An exposed tryptophan, just ahead of the two cysteines that carry out thioredoxin's redox chemistry, is the landmark of this binding site. The target is a thioredoxin from Bacilli, and the binder is a 69-residue minibinder.

Target sequence: MVKEITDATFEQETSEGLVLTDFWATWCGPCRMVAPVLEEIQEERGEALKIVKMDVDENPETPGSFGVMSIPTLLIKKDGEVVETIIGYRPKEELDEVINKYV

Starting binder: DRGQQAFYDYSERAPESPVALARRGDPRWREAFARLRERLRREYAPYFDPAEFEKQLAYMERQIERLAQ

The two are predicted to dock like this:
């Protein structure tokens, strides 16, 4: 299950390993479409990938610091460094291709 | 959807001008964003639920406004 995180916990939750952060909001239709895809990927990848999500209306600081201008935005960090930023909805096959570059 | 993806592809770079103005503290960023907003409405609004699209634009403006502070 994709863990919800906050501005206060973001750095702790995303500083090690391969971590994908889903920036979302309740009003965002494409965000709702990507959510079940990410749950499926989280289940399939197990410990090789940690997927977390952050509500941008409740947590404005982190999206701002990464220059997020629209949602959904998926930020992939490897050992604390941003390696990919994926903007908009992408089907599972495209997300898997990107993730596979870092596993 | 190709139309939605085109919106996201364009909006990744399009806010550069109002962003640059906002980072410098130049109040003209609001006019620059207003022009961008109208273009986004004209070209991409048909590909989204109307209420959702307006919230996406409002979110984009909020993100730029934070840079101006």
């Amino acid at each position: 299950m994709v863990k919800e995180i906050t501005d206060a916990t973001f750095e702790q939750e995303t500083s090690e390993g391969l971590v994908l952060t889903d920036f979302w909001a309740t009003w965002c239709g494409p965000c709702r479409m990507v959510a079940p895809v990410l749950e499926e990927i989280q289940e399939e990848r197990g410990e090789a990938l940690k997927i977390v999500k952050m509500d941008v209306d409740e947590n404005p600081e982190t999206p701002g610091s990464f220059g997020v201008m629209s949602i959904p935005t998926l930020l992939i960090k490897k050992d604390g460094e941003v390696v990919e930023t994926i903007i908009g909805y992408r089907p599972k096959e495209e997300l898997d291709e990107v993730i596979n570059k870092y596993v | 959807d190709r139309g939605q993806q085109a919106f996201y592809d364009y909006s990744e770079r399009a806010p550069e001008s109002p962003v640059a103005l906002a980072r410098r503290g130049d109040p003209r960023w609001r006019e620059a964003f207003a022009r961008l907003r109208e273009r986004l409405r004209r070209e991409y609004a048909p590909y989204f639920d109307p209420a959702e699209f307006e919230k996406q634009l409002a979110y984009m403006e909020r993100q730029i406004e934070r840079l101006a502070q």

The binder's first and third helices lie against a surface made mostly of target loops, including Trp27, Val68 to Pro72, and Gly88 to Arg90. All structures and binding outcomes here are computed predictions, untested by experiment. Each design makes one swap in the reference, meaning the best binder so far, and is compared with it.

## Tyr8Ala

Swapping Tyr8 in the binder's first helix for alanine is predicted to impair binding severely. The tyrosine rests against target Ser70, Ile71, Pro72, Ile87 and Gly88 and hydrogen-bonds to the Ile71 backbone. The alanine design cannot be placed reliably on the target, which suggests that the ring anchors the interface.

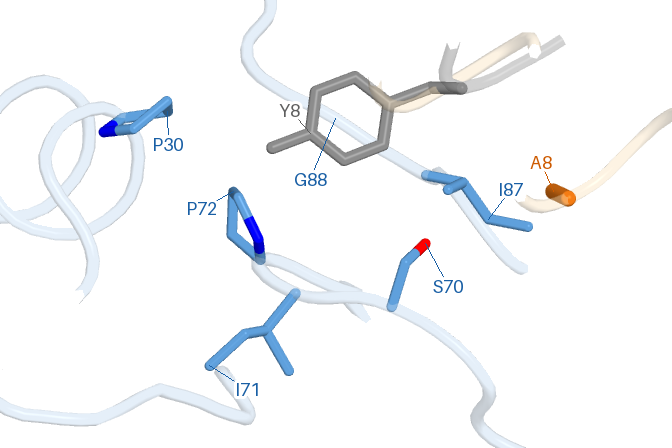
Tyr8Ala laid onto the reference pose, with the old side chain in gray, the new one in orange, and target residues including Ile71, Pro72 and Ile87 in blue. In every panel, a dashed line is a polar contact in that particular model; the text goes by what most predictions agree on, which may be fewer bonds.

## Tyr8Phe

The Tyr8Phe design is predicted to bind worse. Phenylalanine meets target Pro30, Pro72, Ile87 and Gly88, but lacks the hydroxyl that bonds to Ile71, and binder Gln56 loses its contact with target Ser70. The ring alone seems to do only part of the job, so tyrosine stays.

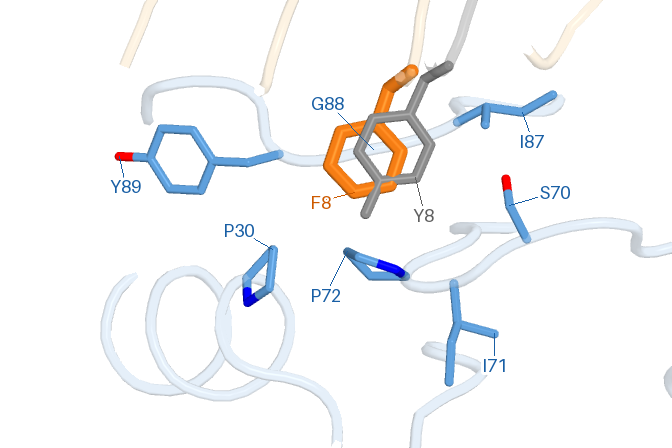
Tyr8Phe among target Pro30, Ser70 to Pro72, and Ile87 to Tyr89.

## Asp1Asn

Asp1Asn, at the binder's amino terminus, is predicted to improve binding and becomes the reference. Neither residue contacts the target consistently. Elsewhere, binder Glu52 trades a contact with target Cys28 for a salt bridge with Arg32. Removing a negative charge may help indirectly, but the contacts do not show how.

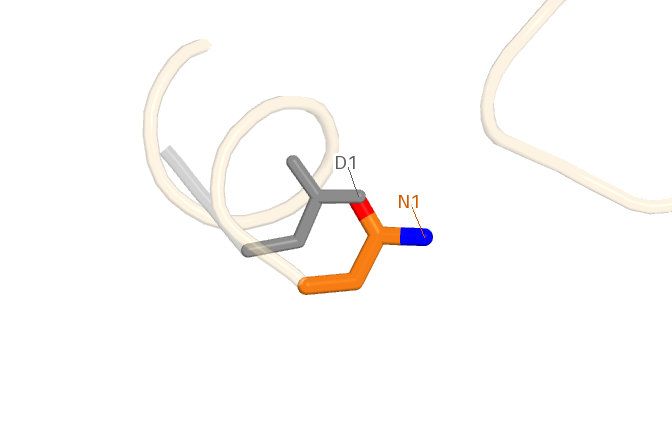
Asp1Asn, with no target residue near enough to draw.

## Tyr8Ala alongside Asn1

Repeated in the new reference, Tyr8Ala gives a design predicted to bind far more weakly. Alanine reaches only target Ile87, giving up the broad packing and the bond to Ile71. Binder Gln4 and Phe7 pick up target Gly88 and Ser70 respectively, but the Glu52 salt bridge is among further losses. Tyr8 is retained.

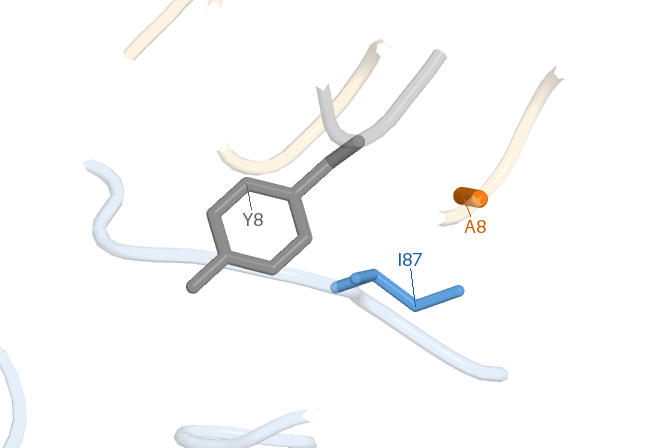
Tyr8Ala beside target Ile87, with the old binder laid onto the new pose.

## Ile64Leu

In the binder's third helix, Ile64Leu is predicted to impair binding and is dropped. Both isomers lie against target Met69, so the contacts leave the result unexplained. Their different branching may alter the local fit.

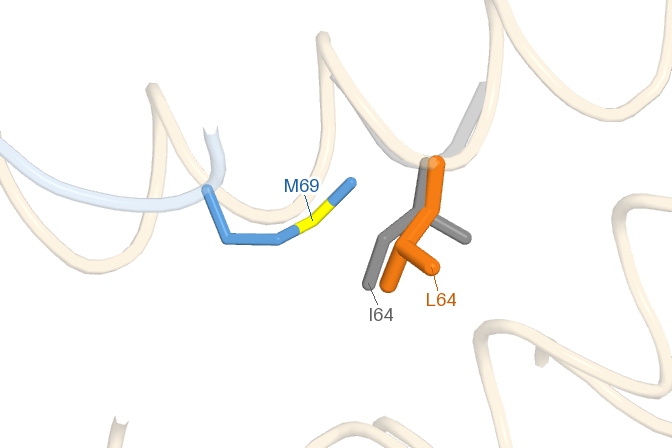
Ile64Leu next to target Met69.

## Pro15Leu

With Pro15Leu in its first helix, the binder is predicted to bind far more tightly. Proline makes no lasting target contact, whereas leucine settles against target Met69. Binder Leu67 also gains contact with that methionine as Ile64 loses it. The benefit may come from covering a nonpolar side chain, from removing a proline that strains the helix, or both. This design, carrying Asn1 and Leu15, is now the reference.

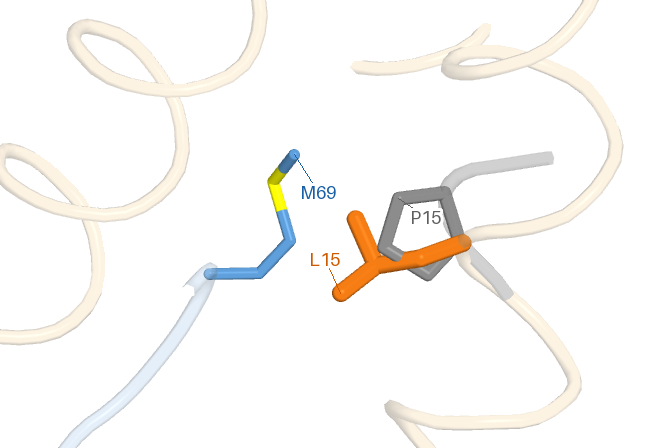
Pro15Leu and target Met69.

## Ser17Leu

Ser17Leu, two residues further along the binder, leaves predicted binding about the same. Neither side chain engages the target steadily, so the added nonpolar surface apparently has nothing to cover. The reference keeps serine.

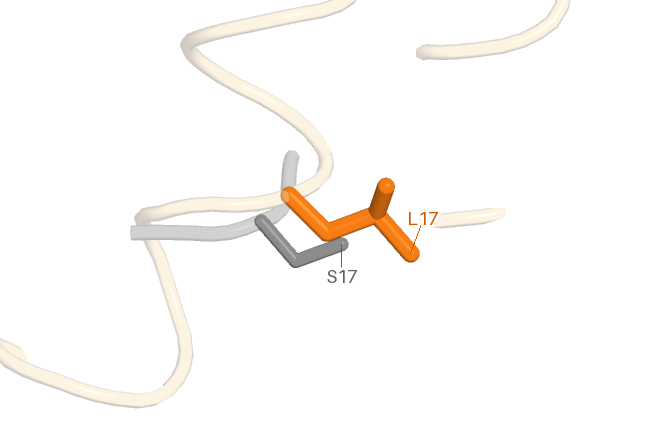
Ser17Leu, with no target residue within drawing range.

## Lys55Ala

The Lys55Ala design, altered in the third helix, is predicted to bind about as well as the reference, which stands. Alanine still touches target Trp27, as lysine does, suggesting that this contact needs neither the charge nor the long side chain.

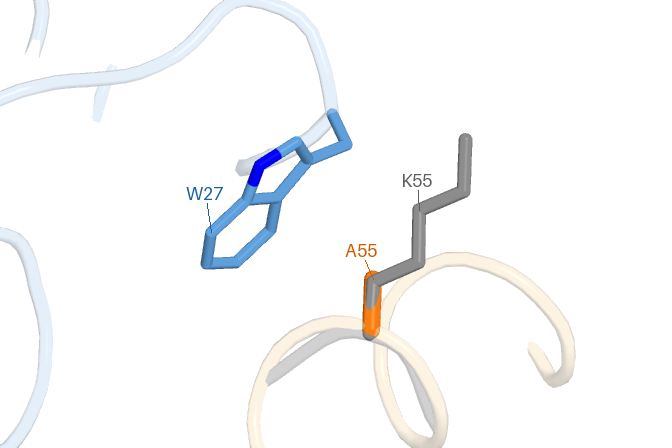
Lys55Ala beside target Trp27.

## Val19Ala

Trimming the first helix with Val19Ala makes little difference to predicted binding. Valine sits against target Met69, while alanine only grazes it. Binder Leu15 and Leu67 may cover the methionine well enough already. The swap is not carried forward.

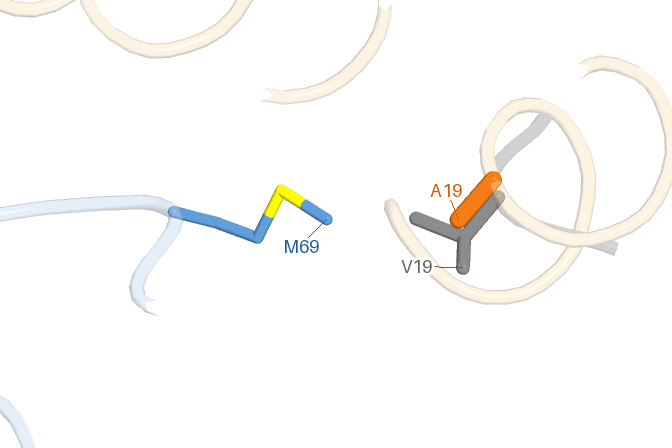
Val19Ala near target Met69.

## Leu15Ile

Predicted binding holds steady with Leu15Ile. Isoleucine keeps the contact with target Met69, so the advantage over proline does not seem to depend on leucine's exact shape. Leucine remains in the reference.

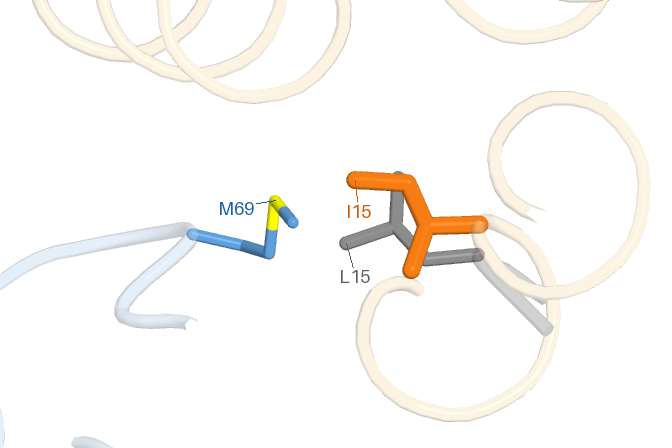
Leu15Ile alongside target Met69.

## Leu67Lys

Leu67Lys, near the end of the third helix, is predicted to bind about equally well and is set aside. Leucine's packing with target Met69 gives way to glancing contacts with Gly64, Gly67 and Met69, and binder Gln63 loses its hydrogen bond to the target Val68 backbone. Binder Ile64 returns to Met69, perhaps compensating.

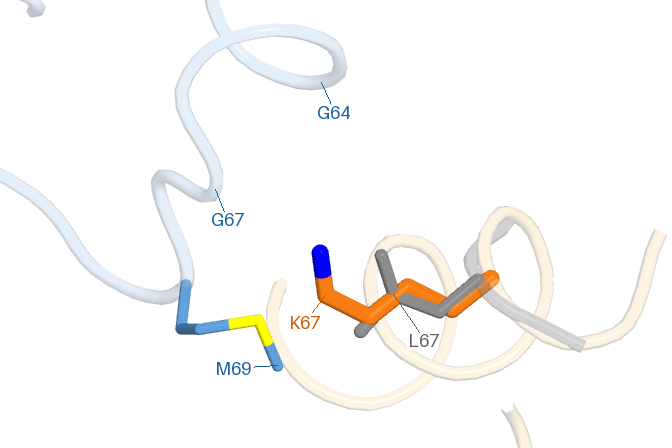
Leu67Lys with target Gly64, Gly67 and Met69.

## Gln4Trp

Early in the first helix, Gln4Trp has no clear effect on predicted binding. Glutamine only brushes target Pro30 and Met33, whereas tryptophan lies against both and reaches Tyr89. Extra contact at this edge of the site appears to add little, and the reference is unchanged.

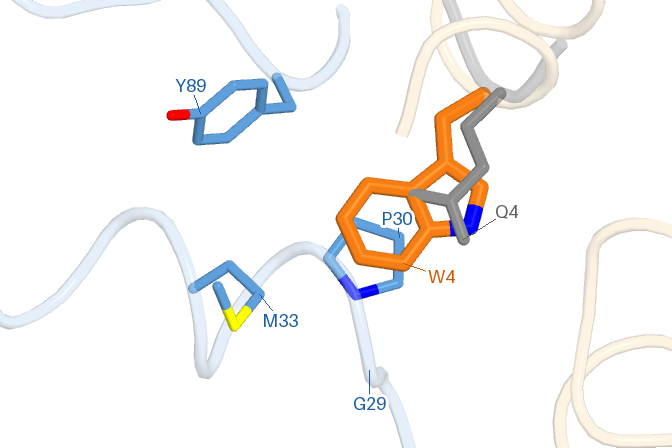
Gln4Trp with target Gly29, Pro30, Met33 and Tyr89.

## Tyr8His

The Tyr8His design is predicted to bind much worse and is discarded. Histidine keeps target Ile87 and Gly88 and hydrogen-bonds to Ser70, but loses Pro30, Pro72 and the bond to Ile71. Binder Phe48 also leaves Pro30. The smaller, more polar ring probably can neither fill the space nor reach the backbone as tyrosine does.

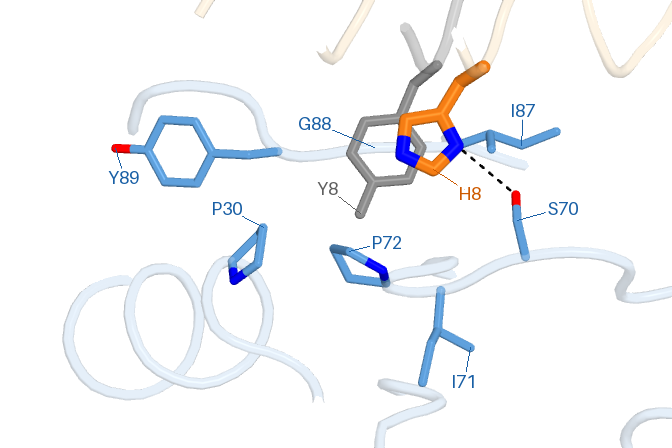
Tyr8His among target Pro30, Ser70 to Pro72, and Ile87 to Tyr89.

## Val19Phe

Val19Phe is predicted to impair binding, so valine stays. Phenylalanine still meets target Met69, but binder Ile64 replaces Leu67 against that residue. Since alanine is tolerated at position 19, the likely problem is a bulky ring crowding the side chains around the methionine.

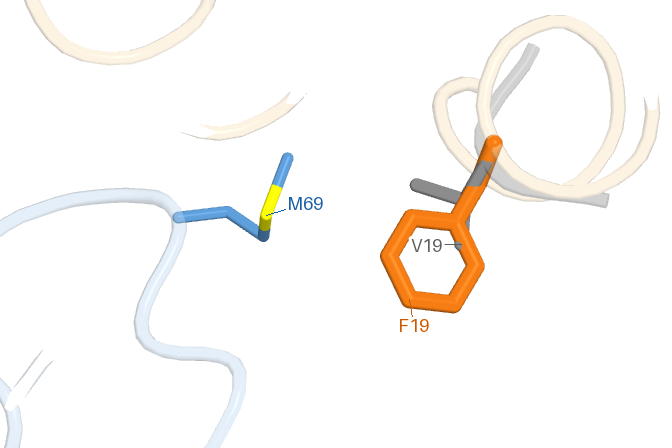
Val19Phe beside target Met69.

## Glu12Ile

The first-helix swap Glu12Ile is roughly neutral for predicted binding and is not kept. Both side chains rest on target Ile87. Although isoleucine looks the more natural partner, the nonpolar stem of glutamate may already be sufficient.

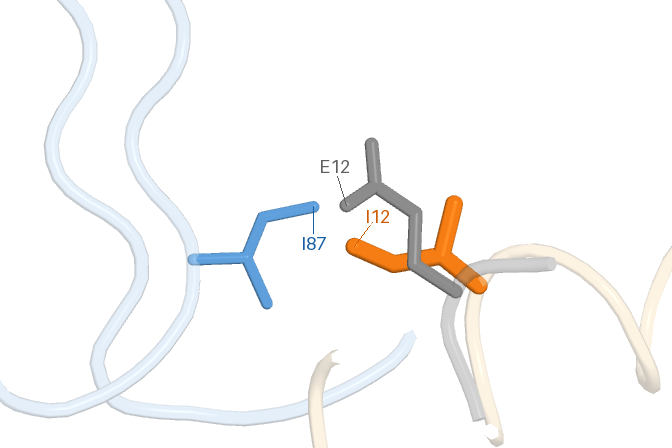
Glu12Ile next to target Ile87.

## Tyr59Trp

With Tyr59Trp in the third helix, the design is predicted to bind much like the reference. Tryptophan keeps target Trp27, Val56, Met69 and Ser70 and adds Pro63, Val68 and Ile71. However, binder Gln63 loses its bond to the Val68 backbone, possibly cancelling the gain. Tyr59 remains.

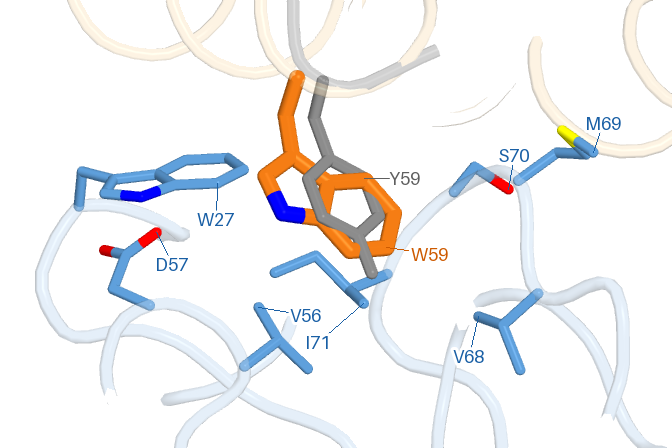
Tyr59Trp amid target Trp27, Val56, Asp57 and Val68 to Ile71.

## Gln4Val

Gln4Val leaves predicted binding essentially unchanged. Valine makes firmer contact with target Pro30 than glutamine does, but as with tryptophan, more nonpolar packing here brings no evident reward. The reference keeps glutamine.

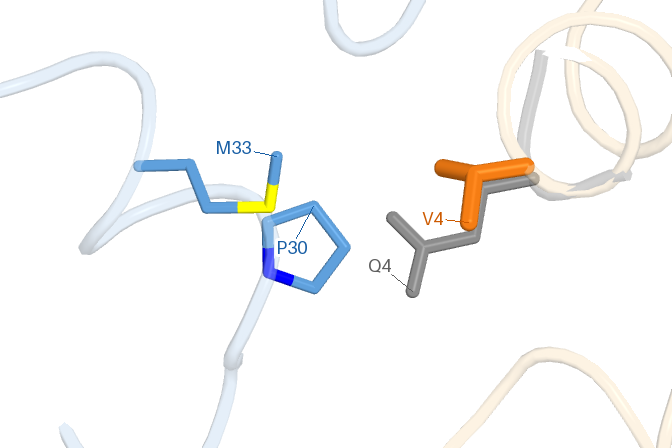
Gln4Val near target Pro30 and Met33.

## Met60Lys

The third-helix swap Met60Lys yields a design predicted to bind more weakly, and it is not adopted. Methionine only skims target Met69 and Ser70, while lysine hydrogen-bonds to Ser70 and the Met69 backbone. Other contacts appear, including a bond from binder Glu12 to Ser70, but binder Tyr8, Val19 and Phe48 lose target Pro72, Met69 and Pro30 respectively. The new bonds may not repay the disturbed packing and the cost of partly burying a charge.

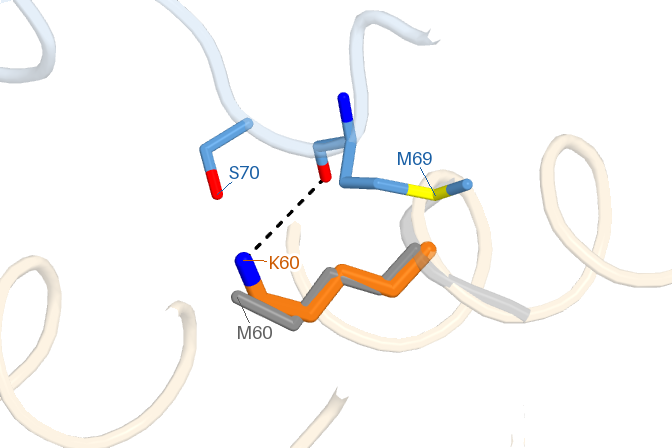
Met60Lys with target Met69 and Ser70.

## The resulting binder

The best design combines Asp1Asn and Pro15Leu and is predicted to bind far better than the starting binder.

Final sequence: NRGQQAFYDYSERALESPVALARRGDPRWREAFARLRERLRREYAPYFDPAEFEKQLAYMERQIERLAQ

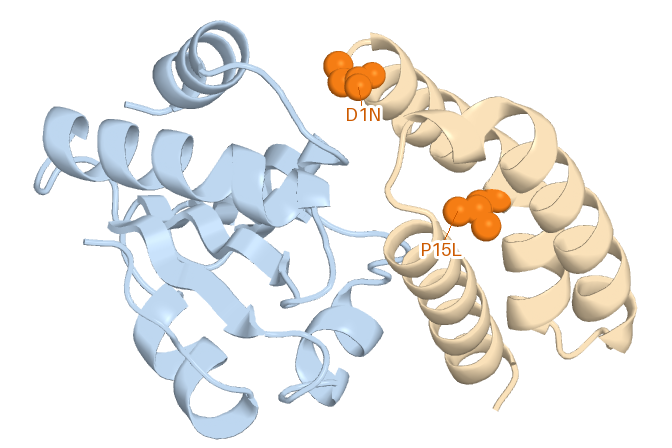
The whole final complex, with the target in pale blue, the binder in pale orange, and the Asp1Asn and Pro15Leu side chains as orange spheres.

The predictions favor tyrosine at binder position 8, with its ring among target Pro30, Pro72 and Ile87 and its hydroxyl at the Ile71 backbone. They also favor leucine or isoleucine at position 15, against target Met69, and asparagine over aspartate at position 1, for reasons that remain unclear.

On the third helix, either tyrosine or tryptophan suits position 59, between target Trp27 and Met69. Binder Glu52, Gln56 and Gln63 bond to the target backbone at Gly29, Ile71 and Val68 respectively, and binder Asp9 and Glu52 pair with target Arg90 and Arg32, though no swap tests these binder residues. Positions 4, 12, 17, 55 and 67 tolerate the swaps tried without predicted gain.

The predictions argue against replacing Tyr8, and against proline at 15, a bulky ring at 19, lysine at 60 and leucine at 64. They favor a binder that preserves the tyrosine anchor and surrounds target Met69 with nonpolar side chains of moderate size.